# Mutations at the interface of a minibinder with a porin domain

The target was a porin domain-containing protein from Pseudomonadota.

Target sequence: MSSKTKYLSAVITAALLVPSMSYAQSNFSYDFFDVGVSSTTGDDDSFTSLDANASMEINNDHYLTATIQTDIASGVTSNEIGVGIGAYKSSSEDTDYYSRAGIKHGKENGSSQQTLNVGFGARYQMSDTVELKGGIDVLFSTAEESSGVAGHIAAMYKIDDKIQVGGSVTTDGDTAETRIFTRVSTL

Starting minibinder sequence: DERQEIGKKAFKAIADEIIEDLEEKLEEDDDDEKIKLILKIAKLMVEAADSGDFNEFFELLLQ

All structures and binding outcomes described here were predicted by a model, and none was measured experimentally.

## Helix 2 and the target around S141

The first variant carried K34N. Binder K34 lay against target S141, hydrogen-bonded to the backbone of S141, E144 and E145, and sat near the positively charged target K4. The model rated the variant more likely to bind, and it became the running best. N34 kept the S141 contacts, while binder I35 and L37 gained target T142 and F140, respectively. A neutral amide probably relieved charge repulsion while still offering a hydrogen bond.

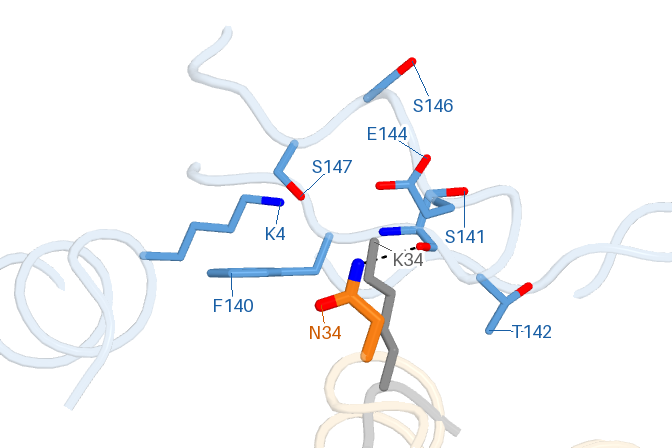
K34N, with the old side chain in gray, the new one in orange, and target residues including K4, S141 and E144 in blue. The close-ups each come from a single predicted structure, whose polar contacts are dashed; the description keeps to bonds found in a majority of the models.

I38T altered a helix 2 residue nestled against target Q114, T115, L116 and S141. Predicted binding became far less likely, and the mutation was dropped. T38 touched only target T142, and binder N34 lost its hydrogen bond to target S141. Threonine was probably too small and polar to fill the site.

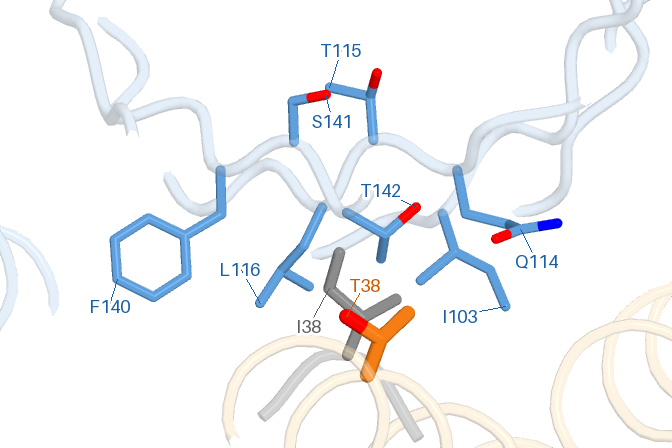
I38T beside target Q114, T115, L116, S141 and T142.

## Helix 1 and the end of helix 3

D21G and L61F were introduced together. Binder D21 had rested on target H105, and binder L61 on target I12. By the model, this variant was far less likely to bind, so the running best stood. G21 made no stable target contact, and F61 shifted to target V118. Glycine may have destabilized helix 1, or the ring may have fitted poorly; this variant could not separate the two.

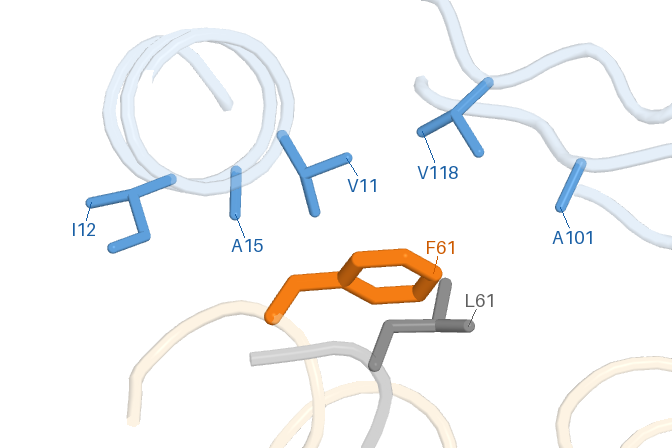
L61F with target I12, A101 and V118.

L62K replaced a leucine that lay along a target helix at S9, I12, T13 and L16. The change lowered the predicted likelihood of binding and was not kept. K62 retained only target L16, suggesting that a charged side chain suited this largely nonpolar surface poorly.

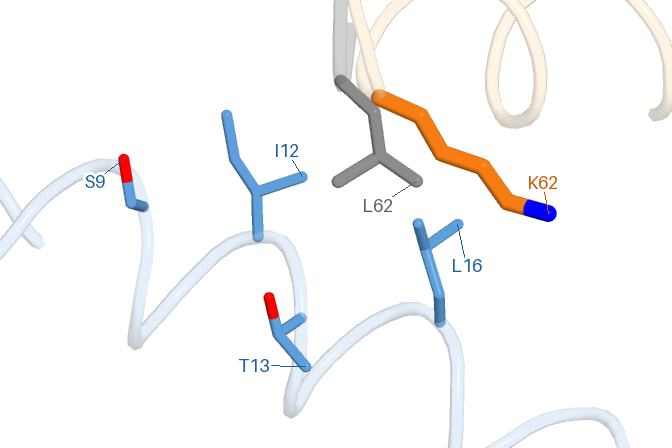
L62K alongside target S9, I12, T13 and L16.

## The central strands

The next variant combined F11N and M45Y. Both original residues contacted target V83, G84 and I85, with F11 also reaching target L64 and M45 target I103. The model judged the pair far less likely to bind, and it was discarded. The binder could no longer be placed reliably, leaving no new contacts to interpret. A polar amide on hydrophobic strands, a bulky tyrosine, or both may have been responsible.

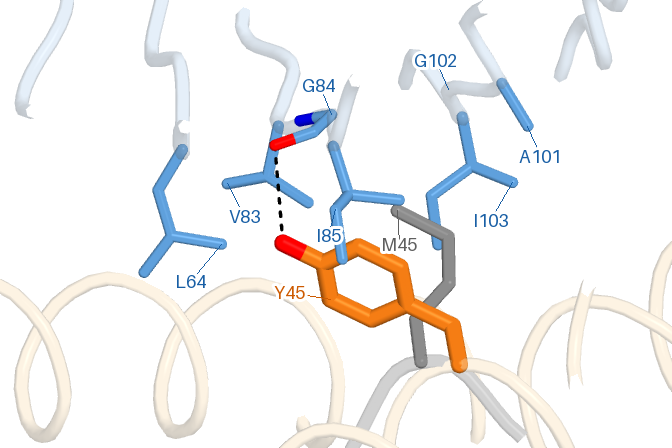
M45Y with target V83, G84, I85 and I103.

A42R changed a helix 2 alanine that only grazed target I103. Binding was predicted to be much less likely, and alanine stayed. The model found no dependable arrangement of the complex, possibly because a long, charged side chain had no room beside this nonpolar residue.

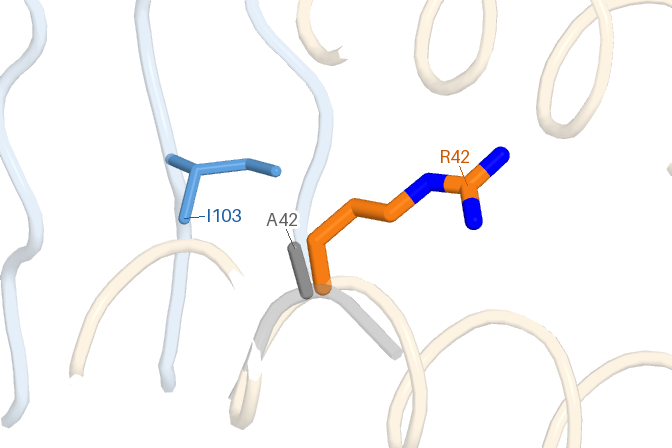
A42R next to target I103.

## The periphery and the L116 patch

L61F was then tested alone, again replacing the leucine that touched target I12. It made the design far less likely to bind in the model and was rejected, showing that a large decline did not require D21G. F61 still met target I12, but binder I38 lost target Q114 and T115, and binder M45 lost target V83. Despite gains elsewhere, the larger ring may have disturbed how the helices sat on the target.

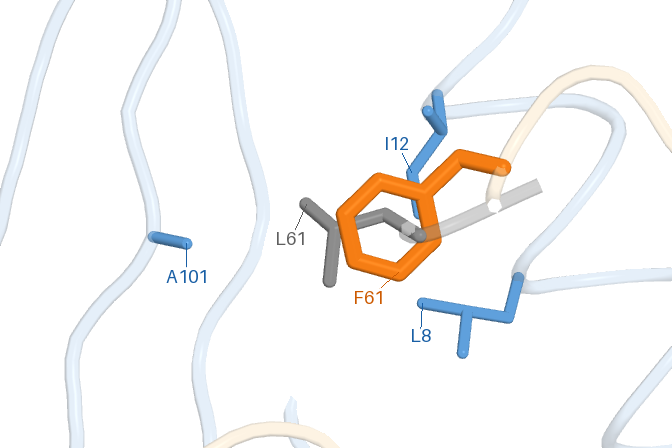
L61F near target L8, I12 and A101.

Q4V and I14V both lay in helix 1. Binder Q4 contacted target M56 and I58 and hydrogen-bonded to the E57 backbone, while binder I14 covered target I81 and V83. Their combination was far less likely to bind, by the model, and neither was retained. V4 kept only target I58, whereas V14 kept the partners of I14. The lost hydrogen bond and shorter side chains may have contributed, but neither mutation was isolated.

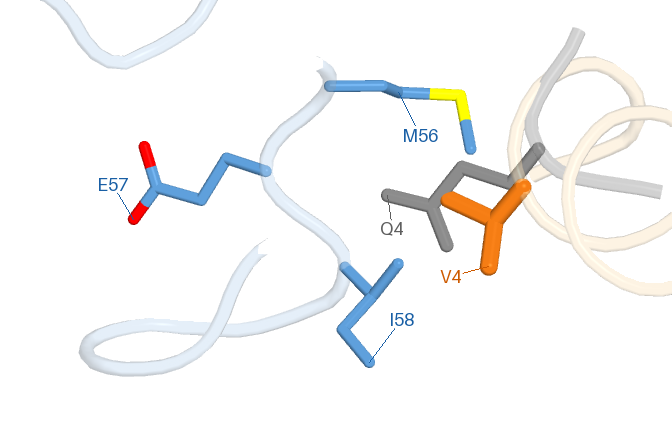
Q4V with target M56, E57 and I58.

I38M was paired with G52A. Binder I38 occupied the site formed by target Q114, T115, L116 and S141, and the binder's loop residue G52 brushed target N59. The variant came out less likely to bind in the prediction and was set aside. M38 additionally reached target F140 and T142, A52 only skimmed the target, and binder I35 and L37 lost target T142 and L116, respectively. Methionine may have crowded its neighbors, or the loop may have needed glycine's flexibility.

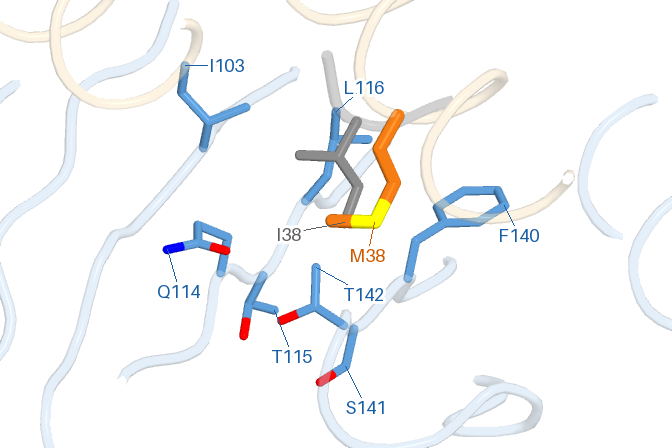
I38M among target Q114, L116, F140, S141 and T142.

E33S affected a helix 2 glutamate in marginal contact with target S2. The predicted likelihood of binding was essentially unchanged, and the running best kept E33. S33 had no persistent target contact, consistent with a position that contributed little.

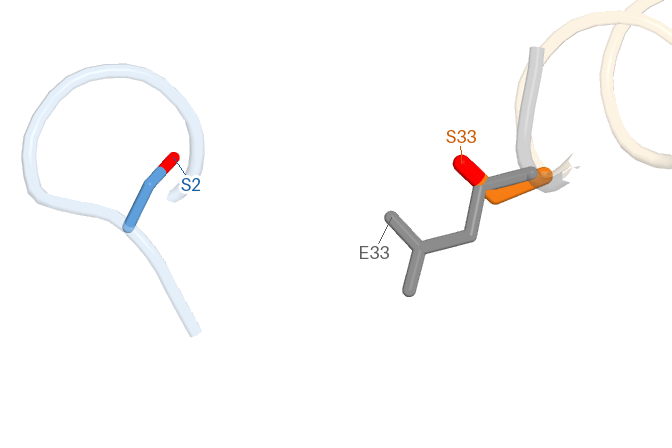
E33S and target S2.

## Helix 3 and the target around H62

I38S was combined with F58Y. Binder I38 sat in its site by target L116, while binder F58 spanned target L16, H62, I85, G86, A87, S99 and R100. The model scored this variant as far less likely to bind, and it was not carried forward. S38 made only glancing contacts, and Y58 hydrogen-bonded to target H62 but touched just that residue and L16. Reduced nonpolar packing at either position could have explained the decline.

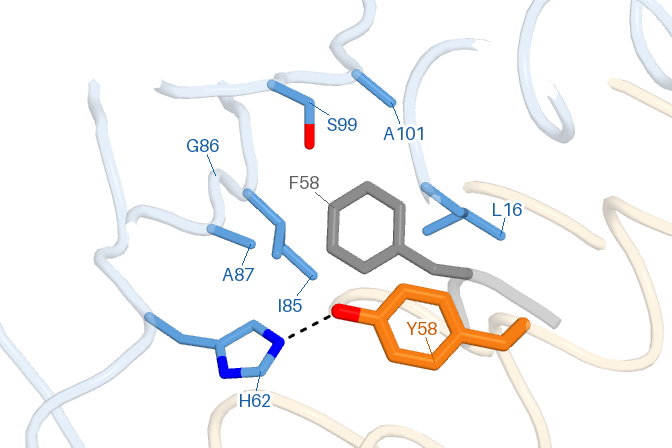
F58Y with target L16, H62, I85 and A87.

F58H, on its own, replaced the same broadly engaged phenylalanine. The result was less likely to bind, according to the model, so F58 remained. H58 formed a hydrogen bond to target H62 but gave up the packing of the phenyl ring. As with tyrosine, a polar contact apparently could not substitute for that coverage.

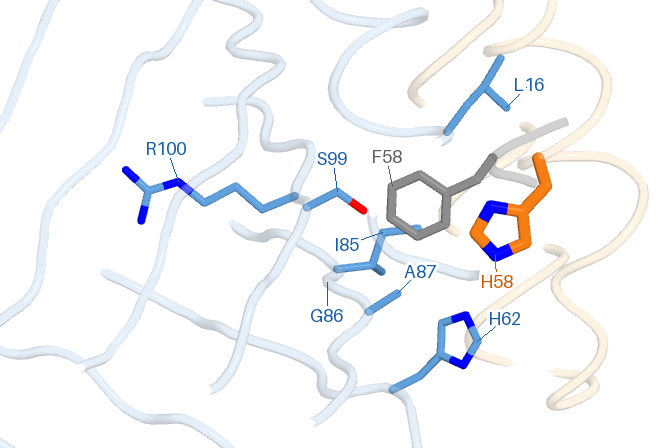
F58H with target H62, I85, S99 and R100.

F54N removed a ring that lay against target I58, H62, L64 and I85. The modelled likelihood of binding fell sharply, and the mutation was dropped. N54 hydrogen-bonded to target H62 through its own backbone and also bonded to the target G86 backbone, but no longer reached I58 or L64. The new bonds probably did not repay the lost hydrophobic burial.

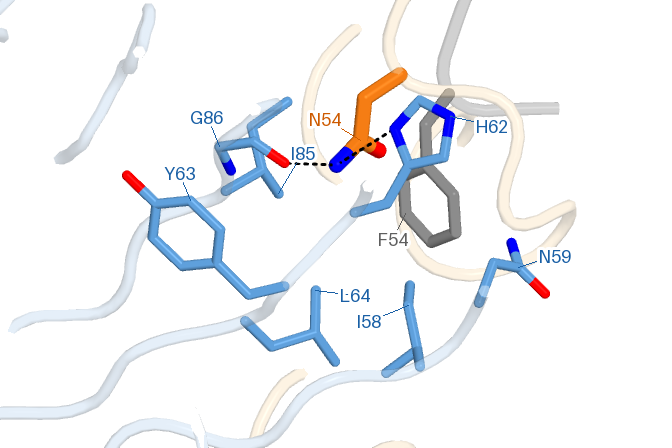
F54N amid target I58, H62, L64, I85 and G86.

## Helices 1 and 2 across the strands

F11V and D21E came together in helix 1. Binder F11 had covered target L64, V83, G84 and I85, and binder D21 had touched target H105. This variant was more likely to bind, by the model, and became the running best. V11 retained target L64 and V83, while E21 kept target H105 and added a hydrogen bond to S112. Binder R3 and K8 also gained target M56 and I58, respectively, although binder Q4 lost its backbone hydrogen bond to target E57. Glutamate's longer reach or a compact, still nonpolar valine may have helped, but neither could be credited alone.

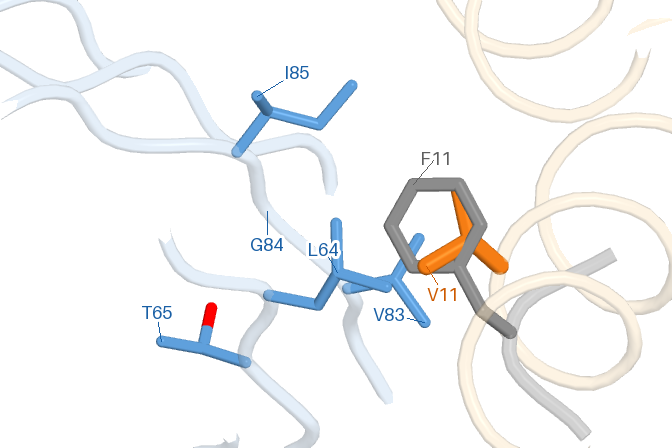
F11V facing target L64, V83, G84 and I85.

I18V shortened a side chain that rested on target I103, K104 and H105. The model found it about as likely to bind as the new running best, which kept I18. V18 touched target I103 and Q114, so the smaller hydrophobic residue seemingly traded some contacts for others of similar value.

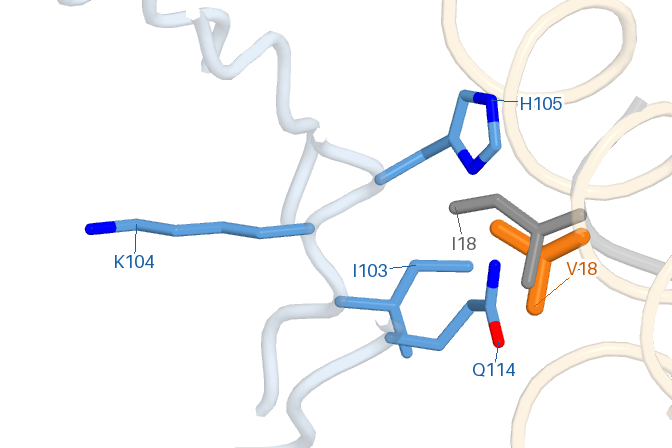
I18V with target I103, K104, H105 and Q114.

M45S replaced the methionine that now lay across target I85, A101, G102 and I103. Predicted binding became far less likely, and M45 was retained. No trustworthy placement of the binder emerged. Serine probably left this hydrophobic patch unfilled, and the earlier variant containing M45Y was also compatible with a need for a flexible, nonpolar residue here.

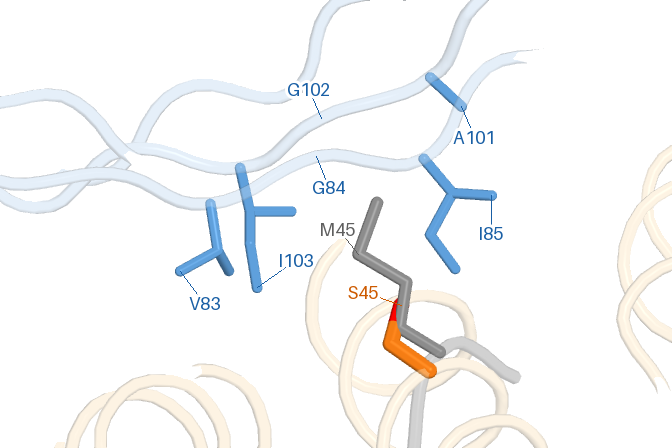
M45S with target I85, A101, G102 and I103.

## The interface as a whole

The best design carried F11V, D21E and K34N. The model placed it confidently and rated it more likely to bind than the starting design.

Final minibinder sequence: DERQEIGKKAVKAIADEIIEELEEKLEEDDDDENIKLILKIAKLMVEAADSGDFNEFFELLLQ

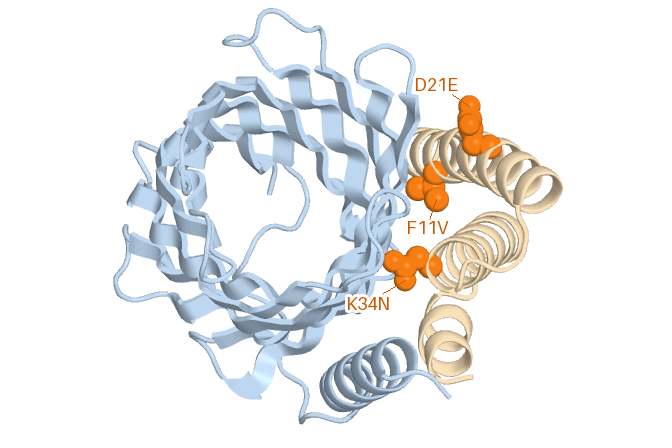
The final complex, with the target in pale blue, the binder in pale orange, and the side chains changed by F11V, D21E and K34N as orange spheres.

The predictions favored a hydrophobic binder face spread across the target's strands: isoleucine at binder position 38, methionine at 45, and phenylalanines at 54 and 58. Leucines at 61 and 62 suited the target helix around I12, and position 42 fared better with a small side chain. Valine was tolerated at 18, and valine at 11 was favored together with glutamate at 21. At the edge, the model preferred a neutral hydrogen-bonding residue at 34 over a positive charge near target K4, and was indifferent to serine at 33.

The predictions argued against small or polar residues at binder positions 38, 45, 54 and 58, even where they formed new hydrogen bonds. They also disfavored long, positively charged side chains at 42 and 62, and an aromatic ring at 61.